Side-chain swaps in a nanobody against a Lentisphaerota acylphosphatase

The only tryptophan in this acylphosphatase from Lentisphaerota lies on a helix within the site studied here, which extended from that helix onto neighbouring β-strands. The binder was a nanobody (VHH) of 121 residues, numbered sequentially along its chain. Every structure and binding effect described here was predicted by computation, and none was measured.

Target sequence: MKIQYEAYLVKITGRVTGVGFRYCTRDFVGQFSEVRGYVRNVASGEVEVLLQGKKEHLDVILAWLAHGPSYARVDEIKINIIPLSDELGYFKIK

Starting nanobody: QVQLVESGGGLVQAGGSLRLSCAASGFTVSDNPMYWYRQAPGKEREWVAAISGSSSYTRYADSVKGRFTISRDNAKNTVYLQMNSLKPEDTAVYYCNVQVLSYTQGSGNYWGQGTQVTVSA

Predicted complex (target, then binder):
């Protein structure tokens, strides 16, 4: 089996600030100890998630991000593939 | 060109079942996250289910959990929504959605035209 590493920059808009989105994302991503990157609020109603790791793990996280925590409403999600980076730490809230 | 075509909707009595299909072209369903949404008249569109690209991870809205199942057939490049124990509040237009993973200008968020599901009491 060929292990494939990728990195994604994910932009999420909707009712996604003030609803625990960052904390729930960190907790969910934490199930995948090798995933690197961050989650941060960019503006009111906009969250950015940077994910780097095994594609198999990232695909699960992307499916989870379709809704996020129970009080969130995700109106749009945009995913861009980005270059891998050796400078990323373990997944954190920024 | 990315296209999504939903089918399988119809009129069904409460307690019945339907299977929706979303035939995809212009991308590979096993490489991209795929989603089902629905919209009832006068309401906002709501997320129903998600399936991961390269694995079998699935997630459901609380209102459909245990009754609906999302799946895919990679050979047919098609995603399904099996809907069991249908209720009148499931009445909606159901939409298939893909987040195509791309670094180029072909990336984006694509929607099908929807298929009507009507559940009678």
């Amino acid at each position: 089996m060929k292990i494939q590493y990728e990195a994604y920059l994910v932009k999420i808009t909707g009712r996604v600030t003030g609803v625990g989105f960052r904390y729930c994302t960190r907790d969910f991503v934490g199930q995948f100890s090798e995933v690197r990157g961050y989650v941060r609020n960019v503006a009111s109603g906009e969250v950015e998630v940077l994910l780097q790791g095994k594609k198999e793990h990232l695909d699960v996280i992307l499916a989870w991000l379709a809704h996020g925590p129970s009080y969130a409403r995700v109106d749009e999600i945009k995913i861009n593939i980005i270059p891998l980076s050796d400078e990323l730490g373990y997944f954190k809230i920024k | 060109q990315v296209q999504l075509v939903e089918s399988g909707g119809g009129l069904v009595q409460a307690g019945g079942s339907l299977r929706l299909s979303c035939a995809a072209s212009g991308f590979t369903v096993s490489d991209n996250p795929m989603y089902w949404y629905r919209q009832a008249p006068g309401k906002e569109r709501e997320w129903v289910a998600a399936i991961s690209g390269s694995s079998s991870y699935t997630r459901y809205a609380d209102s459909v959990k245990g009754r609906f199942t999302i799946s895919r057939d990679n050979a047919k490049n098609t995603v399904y929504l099996q809907m069991n124990s249908l209720k009148p509040e499931d009445t909606a237009v159901y939409y298939c959605n893909v987040q195509v993973l791309s670094y180029t200008q072909g990336s984006g968020n694509y929607w099908g035209q929807g298929t009507q599901v009507t559940v009678s009491a």

Each round applied swaps to the working design, the best-ranked nanobody up to that point, and was judged against it.

Round 1. Y57K ranked far worse and was discarded. Tyr57, in CDR2, had rested against target Phe28, Val60, Ala63 and Trp64, whereas the lysine variant could not be placed reliably. A flexible, charged chain was probably a poor substitute for a ring on this hydrophobic patch.

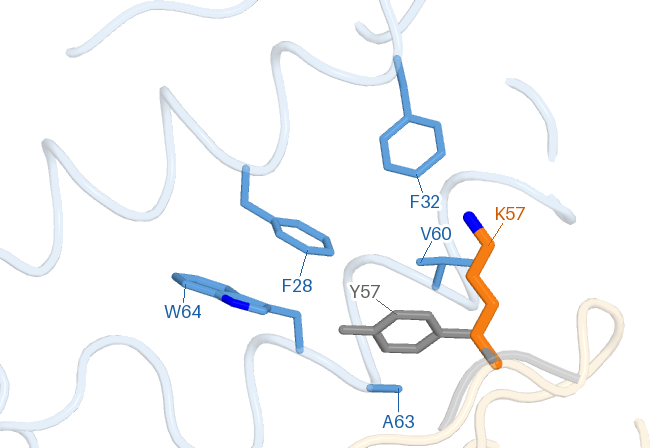
Y57K overlaid on the earlier pose near target Phe28, Val60 and Trp64, with the old side chain gray, the new one orange and target residues blue. Only one of the repeated predictions is pictured each time, with dashes for its possible hydrogen bonds; the text goes by what most predictions agree on, which may be fewer bonds.

Round 2. With G53D/S55N in CDR2, predicted binding was much weaker, and the pair was dropped. Gly53 had grazed target Asp59, and Ser55 target Val60; the variant had no dependable pose. A new carboxylate beside target Asp59 may have been repelled, although neither swap was tested alone.

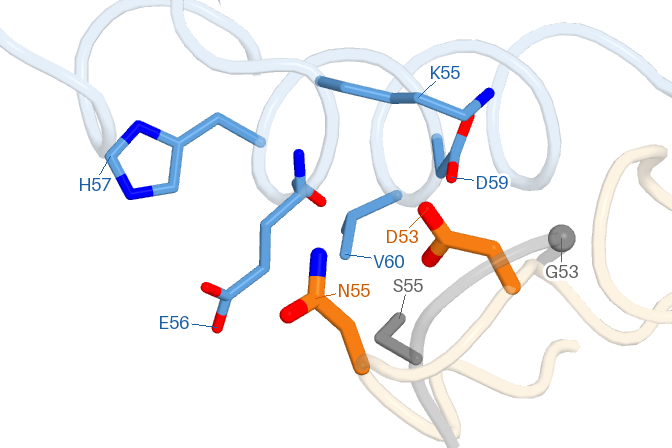
G53D/S55N overlaid on the earlier pose near target Glu56, Asp59 and Val60.

Round 3. Q99D/Y103K, both in CDR3, ranked worse and was not kept. Gln99 had hydrogen-bonded to the backbone of target Ile77 and lain against Ile79, while Tyr103 had covered target Ile81. The variant's placement was uncertain. Either new charge could have been unwelcome beside these isoleucines.

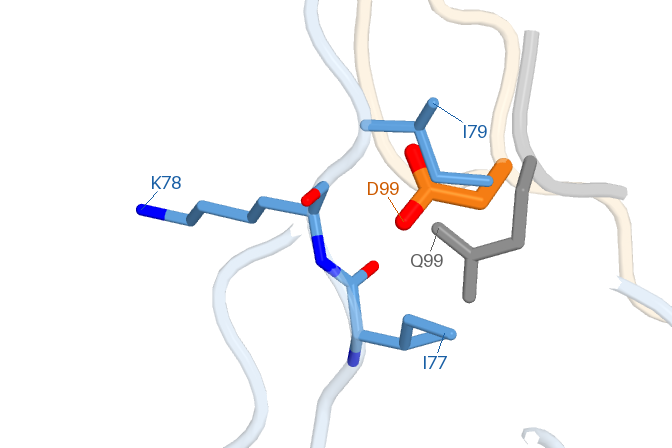
Q99D overlaid on the earlier pose beside target Ile77, Lys78 and Ile79.

Round 4. N32Y/S56G left the ranking about level, and the working design stood. Neither Asn32 in CDR1 nor Ser56 in CDR2 had held a steady contact; afterwards Tyr32 only brushed target Lys55, and Gly56 remained free. Binder Ser54 lost its hydrogen bonds to target Asp59, perhaps offset by new packing of binder Pro33 and Ser52 on the same helix.

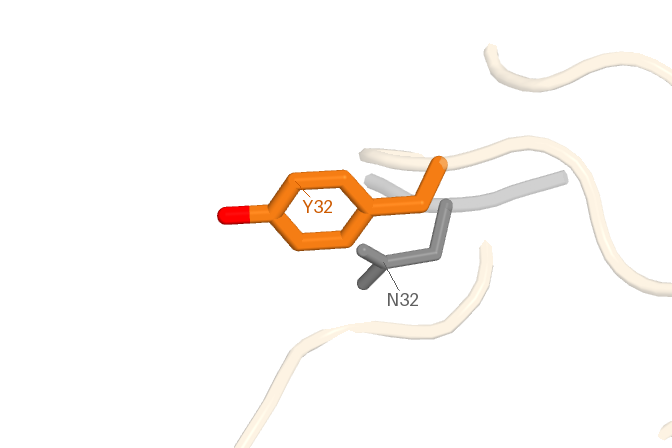
N32Y, with no target residue near enough to be drawn.

Round 5. Y103R strengthened predicted binding and entered the working design. Like the tyrosine, this CDR3 arginine packed against target Ile81, but it added a salt bridge to Glu6 and a hydrogen bond to the backbone of Ile82. Its long stem apparently preserved the nonpolar contact while its charged tip reached polar partners. Binder Ser52 also gained contact with target Val60.

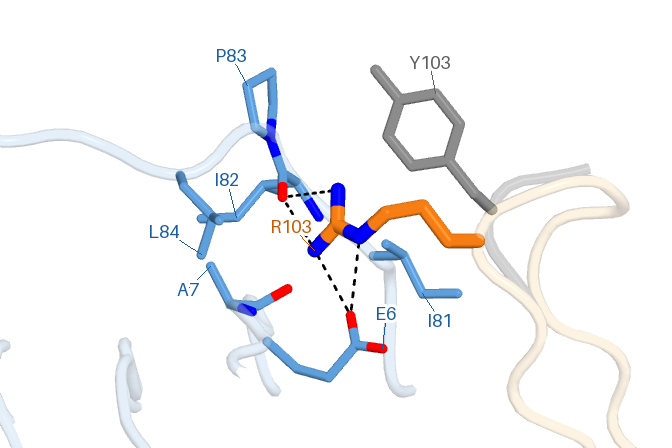
Y103R near target Glu6, Ile81 and Ile82, with the old binder overlaid on the new pose.

Round 6. Y35V ranked worse and was set aside. Tyr35, in CDR1, had hydrogen-bonded to the backbone of target Leu62 and packed against Ala66, which valine scarcely reached. Binder Trp47 also lost target Ala66, and binder Gln99 its bond to target Ile77. The shorter side chain probably left this region underfilled.

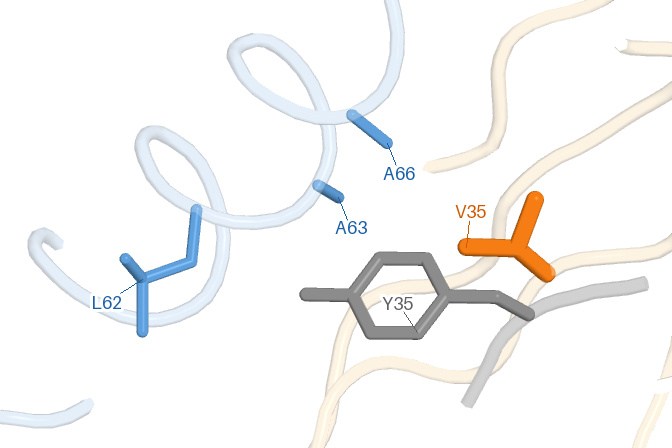
Y35V beside target Leu62, Ala63 and Ala66.

Round 7. Predicted binding fell sharply with S107M, which was rejected. Ser107, in CDR3, had formed a hydrogen bond to the backbone of target Ile79, and the methionine variant yielded no trustworthy pose. A small polar residue may have suited this approach to the strand better than a long nonpolar one.

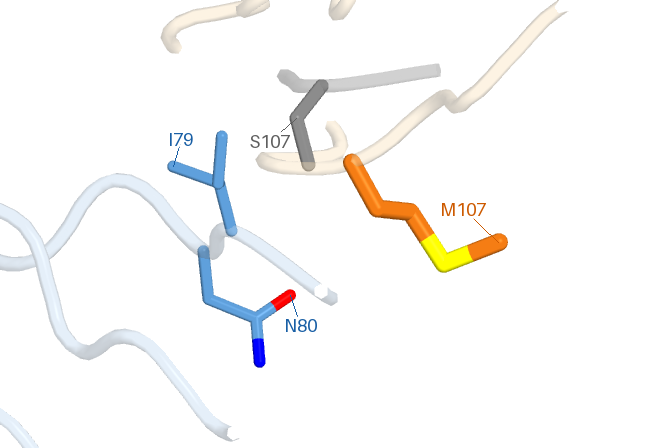
S107M beside target Ile79 and Asn80.

Round 8. S55T/Y57R ranked far worse and went no further. In CDR2, Ser55 had made only glancing contact with target Val60, whereas Tyr57 had covered the patch around target Phe28 and Trp64. No reliable complex emerged. The resemblance to round 1 suggested that replacing the ring with a charge was the cause, though the threonine could have contributed.

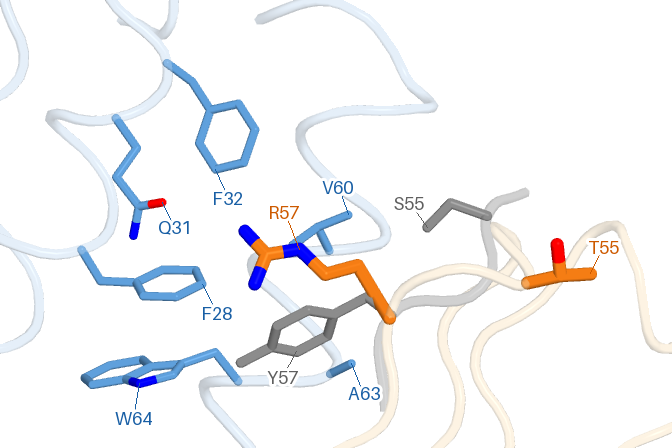
S55T/Y57R overlaid on the earlier pose near target Phe28, Val60 and Trp64.

Round 9. Q99H/R103Y gave weaker predicted binding and was not adopted. In CDR3, His99 retained the glutamine's backbone bond to target Ile77 and packed on both Ile77 and Ile79. Tyr103 kept target Ile81 but gave up the arginine's links to Glu6 and Ile82. Given round 5, that reversal was the likelier cause.

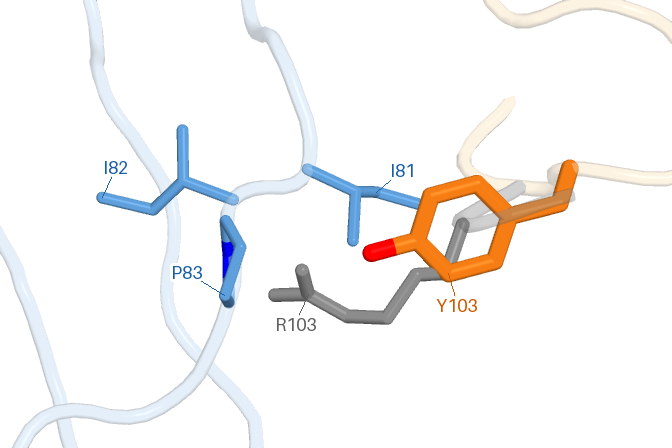
R103Y near target Ile81 and Ile82, with the old binder overlaid on the new pose.

Round 10. D31S/S52V ranked better, and both swaps were carried forward. In CDR1, position 31 lost its backbone hydrogen bond to target Lys55. In CDR2, Ser52 had packed on target Asp59 and Val60, while Val52 packed on Asp59 and Ala63. Binder Tyr35 and Tyr37 gained contacts along target Asp75 to Ile77, although Pro33, Ala50 and Ser54 of the binder lost contacts with the helix. Valine plausibly suited the largely nonpolar helix face, but the credit could not be divided.

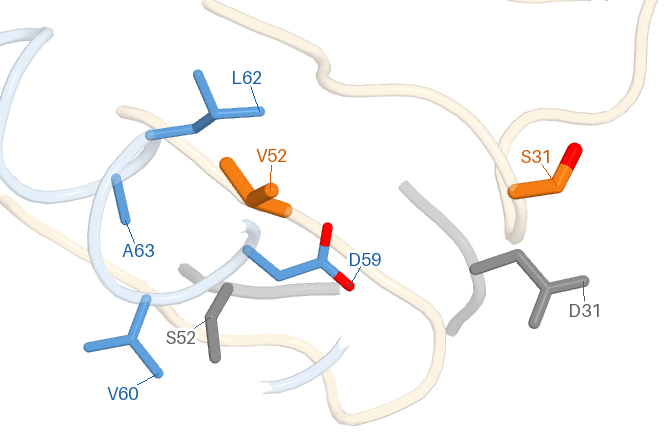
D31S/S52V, with target Asp59, Val60, Leu62 and Ala63.

Round 11. Y35F/V52L weakened predicted binding greatly and was discarded. Tyr35 in CDR1 had lain against target Ala66 and Ile77, and Val52 in CDR2 against target Asp59 and Ala63. The variant could not be positioned with confidence. Leucine may have crowded the helix, or the tyrosine hydroxyl may have mattered.

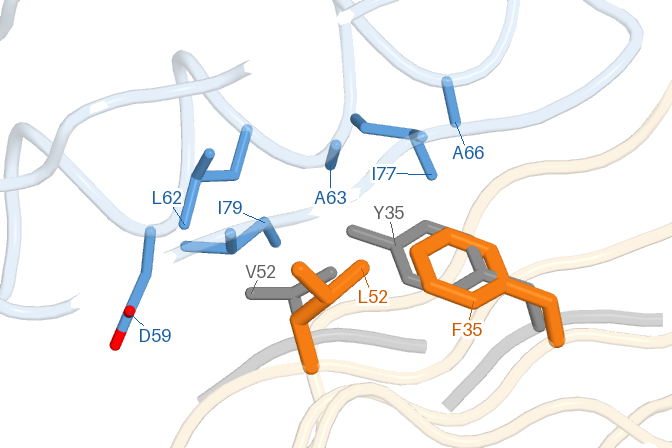
Y35F/V52L near target Asp59, Ala63, Ala66 and Ile77.

Round 12. L101I ranked far worse, leaving the working design unchanged. This CDR3 isoleucine kept the leucine's contacts with target Tyr8 and Ile79 and added Ile81. Elsewhere, contacts were traded: binder Tyr37 left target Asp75 and Glu76, while binder Glu44 gained a salt bridge to target Arg73. The contacts did not explain so large a loss.

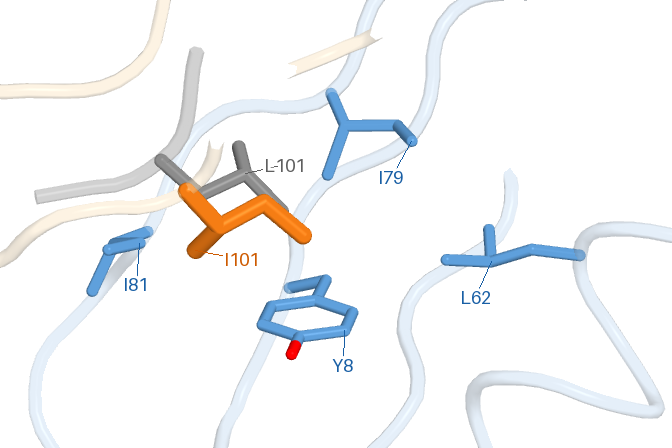
L101I among target Tyr8, Leu62, Ile79 and Ile81.

Round 13. For S55R/L101E, predicted binding was far weaker, and neither swap was retained. The nanobody adopted a different pose. Position 55 in CDR2 exchanged a hydrogen bond to target Glu56 for one to the backbone of Asp75. Position 101 in CDR3 left target Tyr8 and Ile79 to pack on Pro69 and hydrogen-bond to Ser70. A carboxylate was probably ill suited to the leucine's hydrophobic seat.

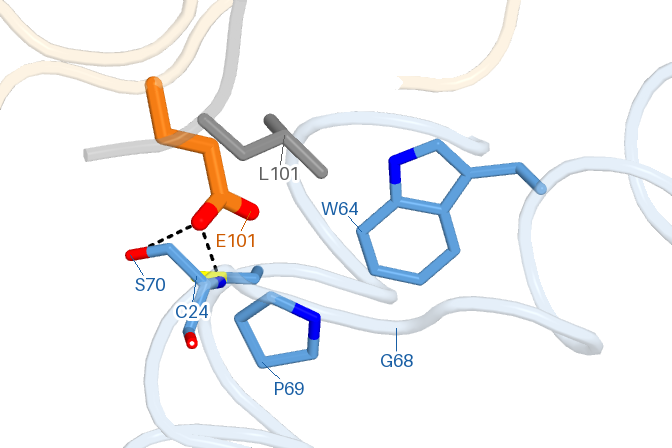
L101E near target Trp64, Pro69 and Ser70, with the old binder overlaid on the new pose.

Round 14. S55Q made no appreciable difference to the ranking and was not taken up. Ser55 in CDR2 had hydrogen-bonded to target Glu56, whereas glutamine found no steady partner. That bond therefore seemed dispensable, which pointed to the glutamate or the arginine's charge, rather than the lost bond, in round 13.

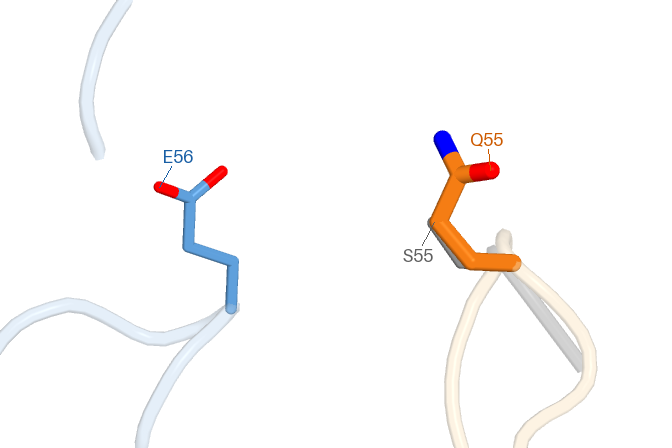
S55Q beside target Glu56.

Round 15. L101F/S107R, both in CDR3, ranked far worse and was dropped. Leu101 had packed on target Tyr8 and Ile79, and Ser107 had touched target Asn80 and bonded to the backbone of Ile81. In a different pose, Phe101 lay among target Cys24, Phe28, Trp64 and Pro69, and Arg107 formed a salt bridge to target Asp27 and a hydrogen bond to Gln31. The larger side chains may not have fitted the original arrangement, and their new contacts evidently did not compensate.

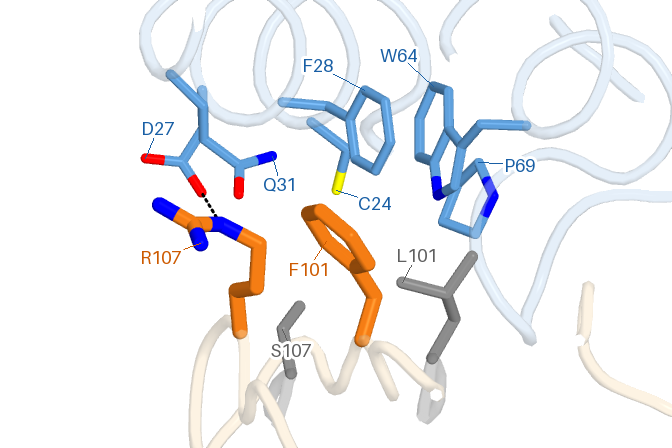
L101F/S107R near target Asp27, Phe28 and Trp64, with the old binder overlaid on the new pose.

Round 16. P33V made predicted binding much stronger and joined the working design. Pro33 in CDR1 had only skimmed target Leu62 and Ile79; valine packed on Asp59 and Ala63, and the pose shifted. Binder Ser31, Ala50 and Val52 gained contacts with target Lys55, Ala63 and Val60, respectively, while binder Tyr35 and Tyr37 released target Asp75 to Ile77. Valine appeared to seat the nanobody more closely on the helix.

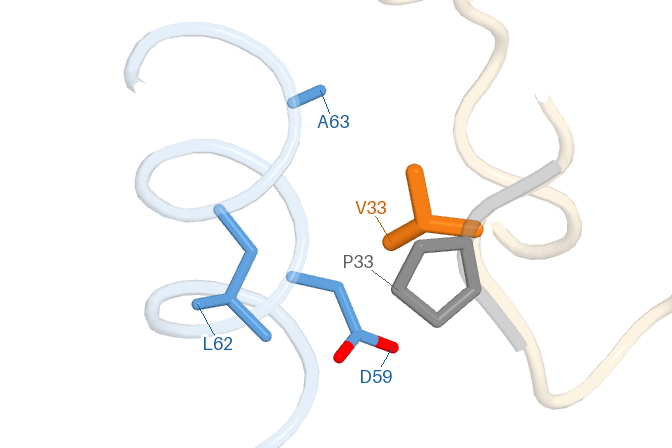
P33V near target Asp59, Leu62 and Ala63, with the old binder overlaid on the new pose.

Round 17. S102G/S107G ranked far worse and was rejected. Both CDR3 serines had touched target Ile81 only lightly; Gly102 still did, but Gly107 had no steady contact. Binder Arg103 lost its hydrogen bond to the backbone of target Ile82. These changes were small for such a drop, and added loop flexibility was one possible explanation.

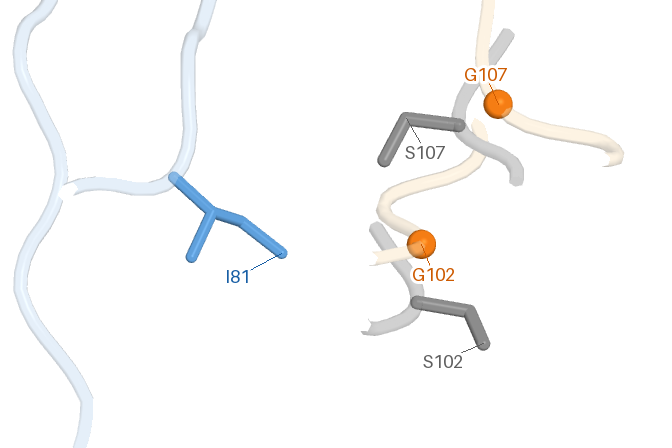
S102G/S107G beside target Ile81.

The best design overall came from round 16 and carried D31S/P33V/S52V/Y103R. It ranked far better than the starting nanobody, and its interface was predicted with confidence.

Final nanobody: QVQLVESGGGLVQAGGSLRLSCAASGFTVSSNVMYWYRQAPGKEREWVAAIVGSSSYTRYADSVKGRFTISRDNAKNTVYLQMNSLKPEDTAVYYCNVQVLSRTQGSGNYWGQGTQVTVSA

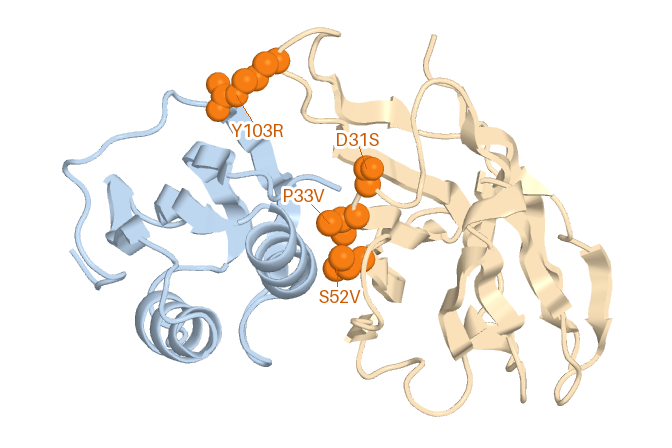
The final complex, with the target pale blue, the binder pale orange and side chains that differ from the start as orange spheres.

On the target's helix, the predictions favored compact nonpolar side chains at binder positions 33 and 52, against target Asp59, Val60 and Ala63, with the clearest evidence for Val33. They also favored tyrosine at binder position 57, over target Phe28, Val60 and Ala63, and at 35, against target Ala66. Binder Trp47, Ala50 and Arg59 contacted this region too, the arginine bonding to the backbone of target Trp64 and Gly68, but none was varied.

Along the strands, the predictions favored leucine at binder position 101, against target Tyr8, Ile79 and Ile81, and arginine at 103, spanning target Glu6, Ile81 and Ile82. Binder Gln99 packed on target Ile79, and no variant replacing it or Ser107 ranked better. The changes to avoid were a positive charge at binder position 57, a short side chain at 35, even an isomeric swap at 101, and, with less certain attribution, bulk at 107 or paired glycines in CDR3.